Mutations in a minibinder against bacterial 8-oxo-dGTP diphosphatase

The target was a bacterial 8-oxo-dGTP diphosphatase.

Target sequence: MTKRIHVAVGIILNANGQILLAKRPEHLHQGGKWEFPGGKVELNETVTQALIRELKEEVALNVHSSEPFMALSYDYPDKQVLLDIHTVSDFTGEAQGLEGQQIAWVDKHDLTHYDFPEANKPILAKLLEQ

Starting binder sequence: MISREDLEEFNREKDEYYRRAMRAAYRRNGGSSSPEELEFALLILYALFKIWYKEFRRRVRRRRRRRRR

Predicted structure:
């Protein structure tokens, strides 16, 4: 049976409309590029529950709710992956890079100044429609 | 803390997976890849690499705790 992986990603918006980004450590594959925080959805978790758990561990935020934003899937030869992207605006706490990563609050209109993988263009385009 | 050797092996394995997955995605589209499908494959791989790195870190931390105790 092909393995199924469910991934949750959070587009975290603060009261000023800025989005939280994390910089992938330089020494990793495609290191030094920016990404949205998130993690794996475990068995018996909803996407929101996974974001609550992962965002507390990763960036020190206490997330209370999230809303669906974008969903993508792709079938690789050995695994099926579902990527669920939610917006998160209902949280408390002060963002910190608890995994040693650099973080930044970025105005959505400045996102193009940050080094994202080219493949992130559909996410950025959808964000700018709002 | 992750040793240089462990990190280099991790990166090599993920680079190899990345290349194989993208080659398979390109072949599946008949060598005439749909831009949307290829972009989705790349975006999802970028997200997966983050997850695999987090799992890798957890495994390395567990090994170090066992050796110290």
């Amino acid at each position: 049976m092909t393995k199924r992986i469910h991934v949750a990603v959070g587009i975290i918006l603060n009261a000023n409309g800025q989005i939280l980004l994390a910089k992938r450590p330089e020494h990793l594959h495609q290191g030094g590029k920016w990404e949205f925080p998130g993690g794996k959805v475990e068995l018996n978790e909803t996407v929101t529950q996974a974001l609550i758990r992962e965002l507390k561990e990763e960036v020190a935020l206490n997330v209370h709710s999230s809303e669906p934003f974008m969903a993508l899937s792709y079938d690789y030869p050995d695994k099926q992956v579902l990527l669920d992207i939610h917006t998160v605006s209902d949280f408390t706490g002060e963002a910190q890079g608890l995994e040693g990563q650099q973080i930044a609050w970025v105005d959505k209109h400045d996102l193009t100044h940050y080094d994202f993988p080219e493949a992130n263009k559909p996410i950025l385009a959808k964000l700018l429609e709002q | 803390m992750i040793s240089r050797e462990d990190l280099e092996e991790f990166n090599r394995e993920k680079d190899e997976y990345y290349r194989r997955a993208m080659r398979a995605a390109y072949r599946r589209n008949g060598g005439s890849s749909s831009p949307e499908e290829l972009e989705f494959a790349l975006l999802i791989l970028y997200a997966l690499f983050k997850i695999w790195y987090k799992e890798f870190r957890r495994r390395v931390r567990r090994r170090r705790r066992r050796r110290r105790r």

No experiment stands behind the structures or binding outcomes described here; both are computed predictions.

Mutant 1. Arg57 to His, in the binder's second helix: probably a worse binder, according to the prediction. Arg57 had lain against the target's Glu99 and formed a salt bridge with it, whereas the mutant could not be placed reliably on the target. Histidine is shorter and mostly uncharged, so it was presumably a poor partner for that carboxylate. The starting design was retained.

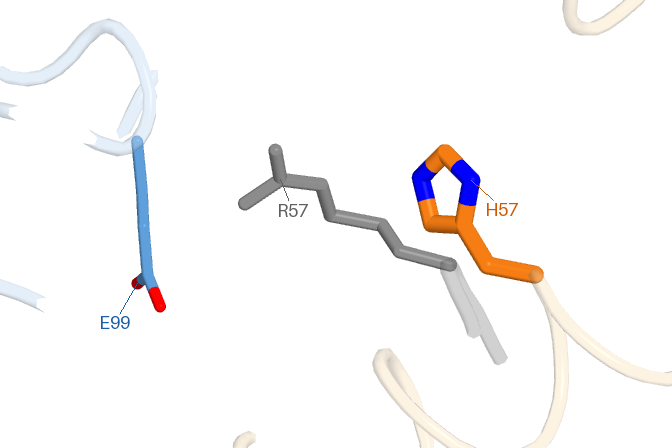
Arg57 to His beside the target's Glu99, with the old side chain in gray, the new one in orange and the target residue in blue. Here and below, any dashes link polar atoms that lie close in one sampled model; the text goes by what most predictions agree on, which may be fewer bonds.

Mutant 2. As for Asn11 to Gln, Asp15 to Arg and Ala24 to Phe, all in the first helix, the binder ended up with far worse predicted binding. Asn11 had hydrogen-bonded to the target's backbone at His27 and His29, Asp15 had bonded to that same His29, and Ala24 had rested on the target's Pro77. No dependable complex emerged, and no single mutation could be blamed. All three were discarded.

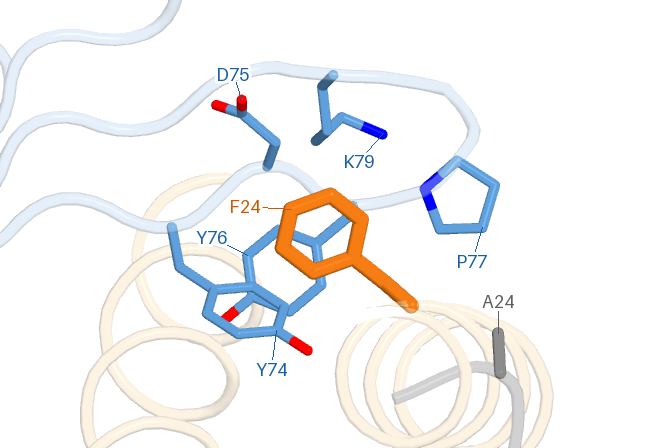
Ala24 to Phe, with the mutant overlaid on the earlier design's pose, near target residues Tyr74 through Pro77 and Lys79.

Mutant 3. The binder bearing Tyr18 to Arg, in the first helix, was predicted to engage the target more tightly than the starting design did. Both side chains lay against the target's His29. Elsewhere, binder Phe40 gained contact with target Ser73 and Tyr74, and binder Glu39 with target Glu118, while binder Asn11 and Asp15 lost hydrogen bonds. The benefit may have come from this resettling, since the local contact did not explain it. Arg18 was carried forward.

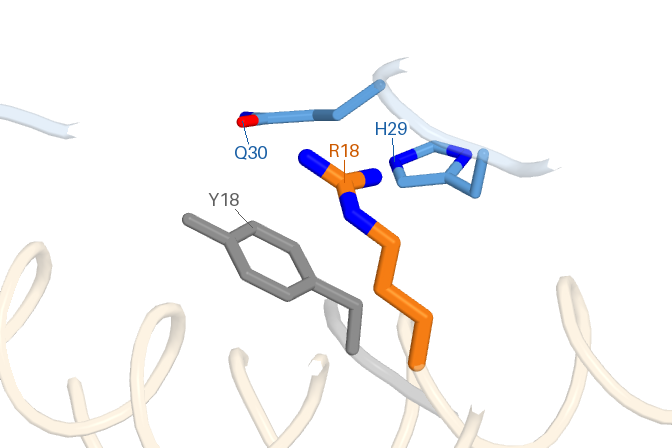
Tyr18 to Arg, with the target's His29 and Gln30.

Mutant 4. Tyr46 to Gln, in the second helix: probably a better binder, as modelled. In the best design so far, the tyrosine had leaned on the target's His29 and Gln30, while the glutamine only grazed the target's Arg24 and Gln30. Binder Leu43 gained contact with target Asn120. A smaller, flexible amide may have suited these polar surroundings better than a bulky ring. Gln46 was kept alongside Arg18.

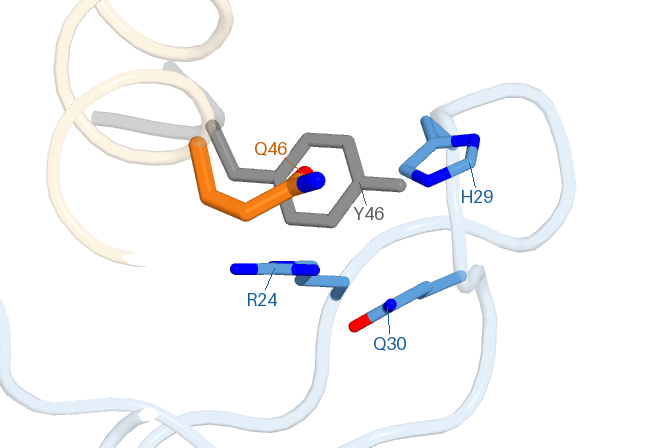
Tyr46 to Gln, with the target's Arg24, His29 and Gln30.

Mutant 5. As for Asn11 to Gly, Arg28 to Glu and Phe40 to Leu, computed binding ended up far worse. Position 28, in the loop between the binder's helices, lost its hydrogen bond to target Tyr74. Leu40 still met target Leu72 and Tyr74 but no longer Ser73. Gly11 gave up only a marginal contact, although glycine also tends to destabilize helices. Any of these might have contributed, and none was kept.

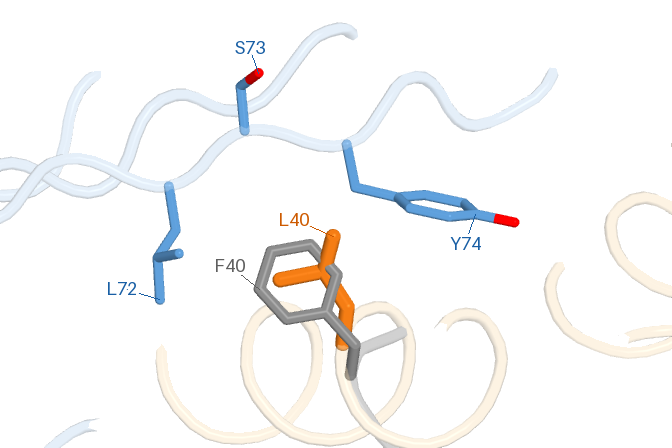
Phe40 to Leu, with the target's Leu72, Ser73 and Tyr74.

Mutant 6. The binder bearing Ser32 to Arg, Ile44 to Val and Ile51 to Val was expected to hold the target about as tightly as the best design so far. Loop position 32 made no lasting contact in either form. In the second helix, Val44 kept the target's Tyr74, Tyr76 and Val81 but lost Leu72 and Leu83, and Val51 kept the target's Lys40 but lost Val7. Shorter hydrophobic side chains thus seemed tolerable in this combination, but the mutations were not adopted.

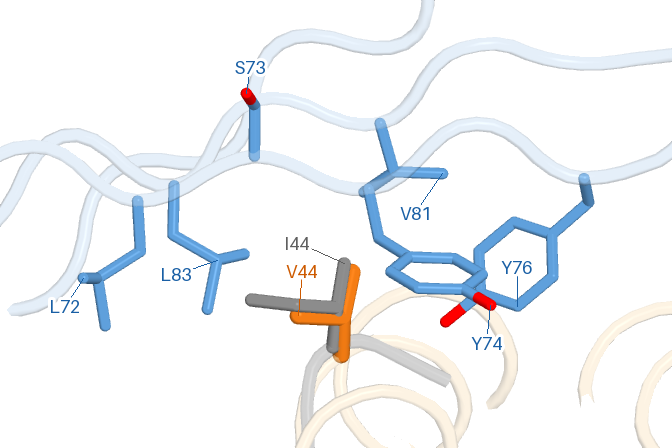
Ile44 to Val, with target residues including Leu72, Tyr74, Tyr76, Val81 and Leu83.

Mutant 7. Lys14 to His, Ala41 to Phe and Arg57 to Asn: probably a far worse binder, by computation. Lys14 had touched target His29, Ala41 had sat against target Tyr74 with its backbone bonded to Tyr76, and Arg57 had brushed target Glu99. The mutant had no trustworthy placement. A phenyl ring might have crowded the target's tyrosines, but its effect could not be separated from the others. The set was dropped.

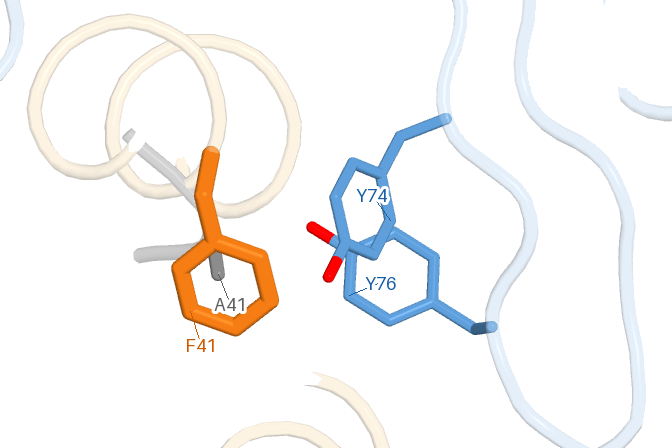
Ala41 to Phe, with the target's Tyr74 and Tyr76.

Mutant 8. As for Arg57 to Ile alone, the binder ended up binding far worse in the prediction. The arginine's light touch on target Glu99 disappeared, and binder Lys50 exchanged a hydrogen bond to the backbone of target Gly38 for simple packing. These modest changes did not explain so large a decline, though a positive charge near an acidic surface may help even without close contact. Arg57 stayed.

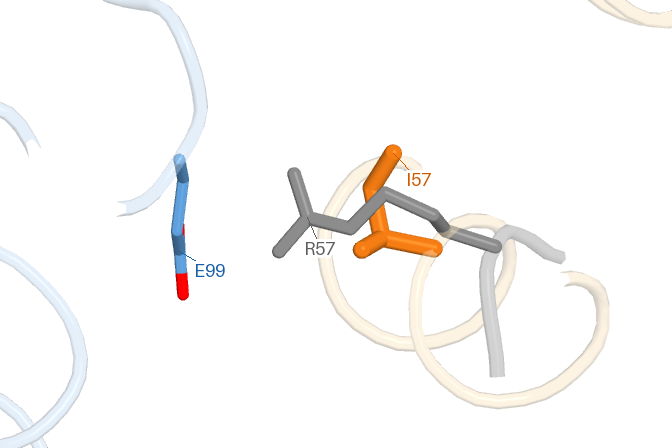
Arg57 to Ile, with the target's Glu99.

Mutant 9. The binder bearing Phe49 to Leu, in the second helix, was predicted to engage the target much less tightly than the best design so far. Neither residue touched the target consistently. Yet binder Glu37 lost its hydrogen bond to target Tyr74, and binder Phe40 traded target Ser73 and Tyr74 for Pro122. The ring may therefore have supported the binder's own fold or seating. Phe49 was retained.

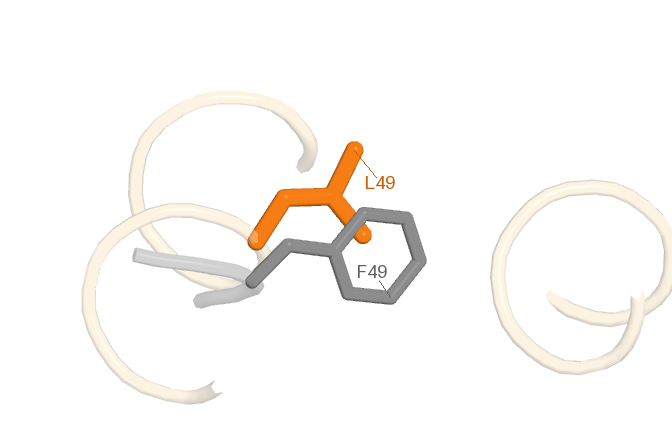
Phe49 to Leu, with no target residue near enough to be drawn.

Mutant 10. Trp52 to Gln, in the second helix: probably a neutral change in modelled binding. The indole had rested on the target's Lys79, and the glutamine found no regular partner. Meanwhile, binder Asn11 and Asp15 recovered hydrogen bonds to target His29. The tryptophan contact was apparently either dispensable or offset by these gains. The mutation was not carried forward.

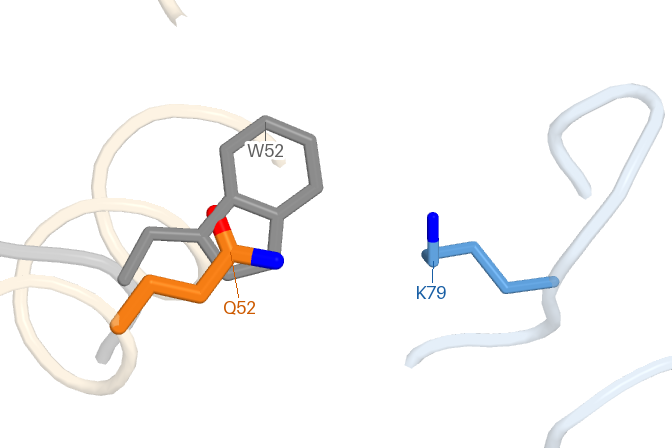
Trp52 to Gln, with the target's Lys79.

Mutant 11. As for Phe40 to Tyr, early in the second helix, the binder was computed to bind about as well as before. The ring still covered the target's Leu72, Ser73 and Tyr74, and the tyrosine added a hydrogen bond to the Ser73 backbone. Such a bond may only repay the cost of removing a hydroxyl from water. Phe40 remained in the best design so far.

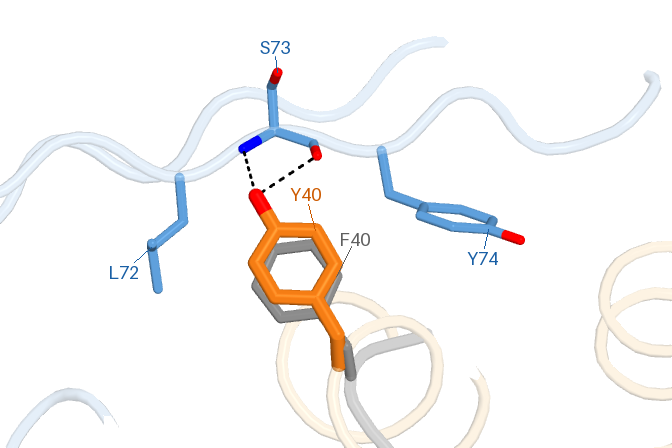
Phe40 to Tyr, with the target's Leu72, Ser73 and Tyr74.

Mutant 12. The binder bearing Phe40 to Leu, Ala47 to Leu and Glu55 to Asp, all in the second helix, had far weaker predicted binding than the best design so far. Leu40 again missed target Ser73, Leu47 reached target Val9 as well as Leu83, and the shorter Asp55 lost the salt bridge to target Lys40. The first helix also lost contacts with target Tyr76 and Asp78. Added bulk may have tilted the binder, but no mutation was isolated, and all were rejected.

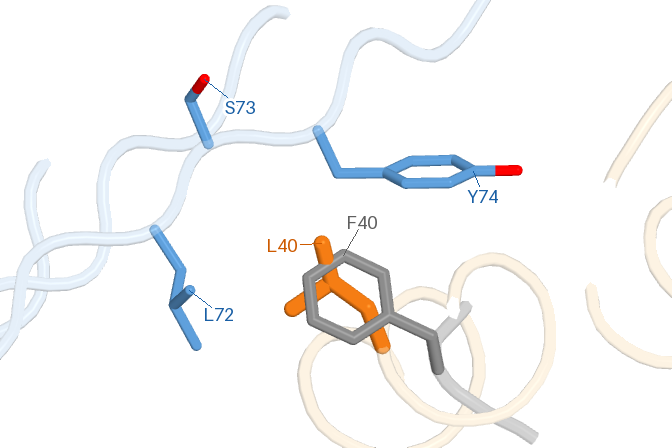
Phe40 to Leu, shown beside target residues Leu72, Ser73 and Tyr74.

Mutant 13. Leu42 to Ser, in the second helix: probably neutral for binding, on the prediction. The leucine had only skimmed the target's Gln30, and the serine made no persistent contact. With the rest of the interface unchanged, this position appeared to contribute little in that design. Leu42 was left in place.

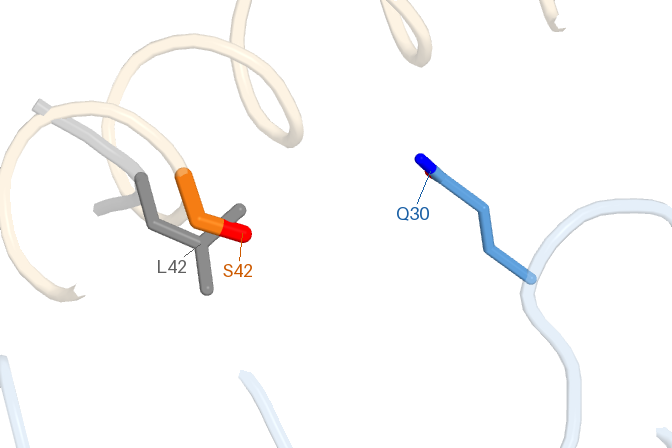
Leu42 to Ser, with the target's Gln30.

Mutant 14. As for Glu37 to Met, near the start of the second helix, expected binding ended up far worse. The glutamate had hydrogen-bonded to the target's Tyr74, which methionine scarcely reached. The salt bridge from binder Lys54 to target Glu99 was also lost. A carboxylate accepts a bond from a tyrosine hydroxyl much better than a thioether does, which plausibly explained the decline. Glu37 was kept.

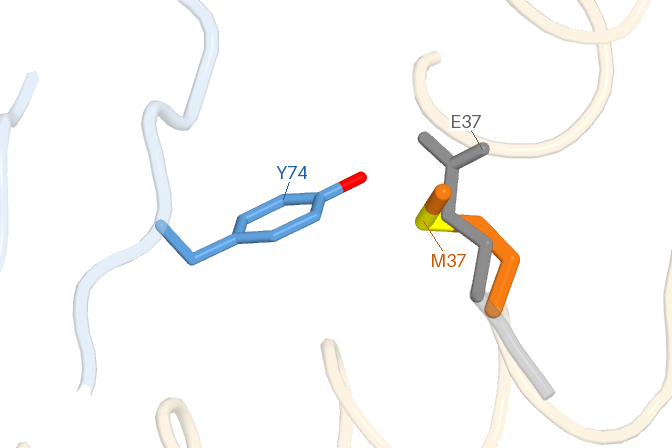
Glu37 to Met, with the target's Tyr74.

Mutant 15. The binder bearing Ile51 to Leu was modelled as engaging the target less tightly than the best design so far. Leucine preserved contact with the target's Val7 and Lys40 and added Gly39. However, binder Glu55 lost its salt bridge to that lysine, and binder Ala47 parted from target Leu83. Moving the side chain's branch outward may have disturbed these neighbours, each one helical turn away. The leucine was not adopted.

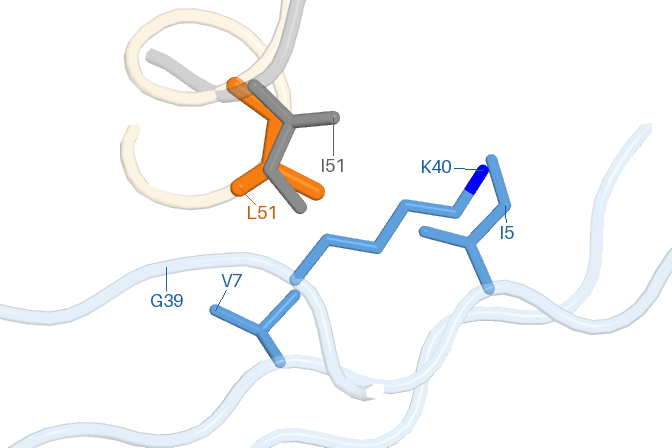
Ile51 to Leu, with the target's Ile5, Val7, Gly39 and Lys40.

Mutant 16. Glu39 to Gln, Phe40 to Gln and Ile51 to Val: probably a better binder, as computed. Glu39 had hardly met the target's Glu118 and Ala119, whereas Gln39 settled against Ala119 and Pro122, perhaps because repulsion from Glu118 was relieved. Gln40 lost target Tyr74 but kept Leu72 and hydrogen-bonded to the Ser73 backbone. Val51 preserved contact with target Val7 and Lys40. The credit could not be divided, and all three were carried forward.

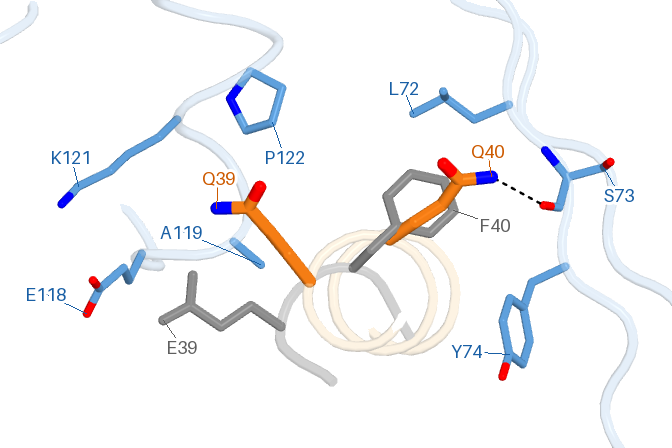
Phe40 to Gln and Glu39 to Gln, with target residues including Leu72, Ser73, Glu118, Ala119 and Pro122.

Mutant 17. As for Ala24 to Ile, Ala41 to Ser and Arg57 to His, the binder ended up with far poorer predicted binding. Position 24 shifted from target Pro77 to Tyr76, position 41 lost its backbone hydrogen bond to that tyrosine, and His57 only grazed target Glu99. Binder Tyr17 and Ala21 also let go of target Asp78 and Tyr76, respectively. Crowding at the former alanines and the loss of charge could both have contributed. None was kept.

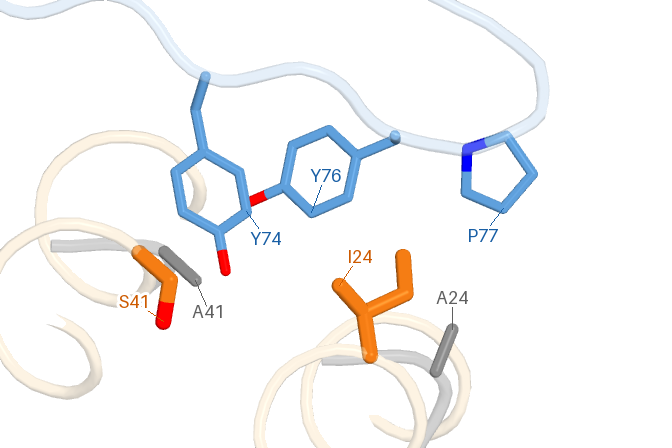
Ala41 to Ser and Ala24 to Ile, with the target's Tyr74, Tyr76 and Pro77.

Mutant 18. The binder bearing Arg28 to Glu alone was predicted to engage the target less tightly than the best design so far. The loop arginine had lain along target Tyr74 and bonded to the backbone of Asp75. Glutamate kept only a faint contact with the tyrosine, and binder Glu37 lost its hold there too. A carboxylate cannot donate that bond and may have been repelled by nearby acids. Arg28 stayed.

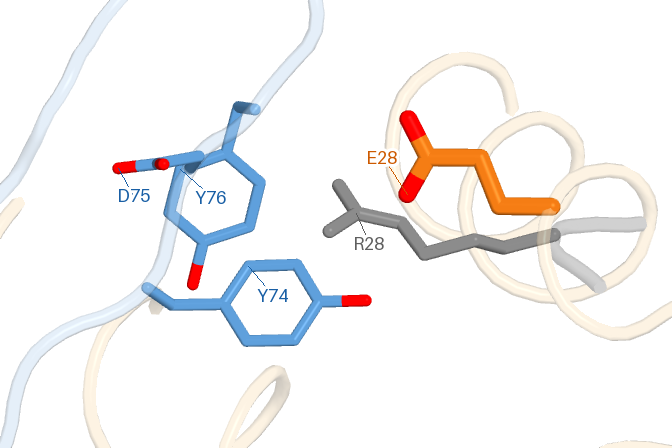
Arg28 to Glu, with the target's Tyr74, Asp75 and Tyr76.

The best design overall was mutant 16, which carried Tyr18 to Arg, Glu39 to Gln, Phe40 to Gln, Tyr46 to Gln and Ile51 to Val. Its interface was modelled with confidence, and its predicted binding was far better than that of the starting design.

Final binder sequence: MISREDLEEFNREKDEYRRRAMRAAYRRNGGSSSPEELQQALLILQALFKVWYKEFRRRVRRRRRRRRR

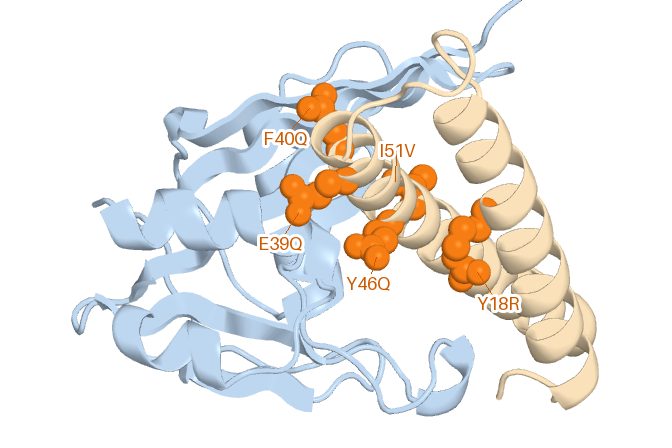
The final complex, with the target in pale blue, the binder in pale orange and the side chains that differ from the start as orange spheres.

The predictions favored a hydrophobic centre on the binder's second helix, where Leu43, Ile44, Ala47 and Leu48 covered target strand residues including Ile5, Val7, Leu72, Val81 and Leu83. Binder position 51 did best with a beta-branched side chain, Ile or Val. Around the target's Tyr74 through Asp78, the favored binder offered hydrogen bonds from Tyr17, Arg28 and Glu37. It also kept small residues at 24 and 41, although larger ones there and at 47 were tested only in combination.

At the polar edges, the predictions favored binder Arg18 and Gln46, and glutamines at 39 and 40 in company with Val51. Binder Lys50, Lys54, Arg57, Arg58 and Arg61 complemented the target's Glu35, Glu54, Glu57, Glu58 and Glu99, while binder Glu55 paired with target Lys40. The binder mutations to avoid, by these predictions, were removal of the charge at 57, charge reversal at 28, loss of the hydrogen-bond acceptor at 37, and leucine at 51 or at 49, where phenylalanine mattered even without a lasting contact with the target.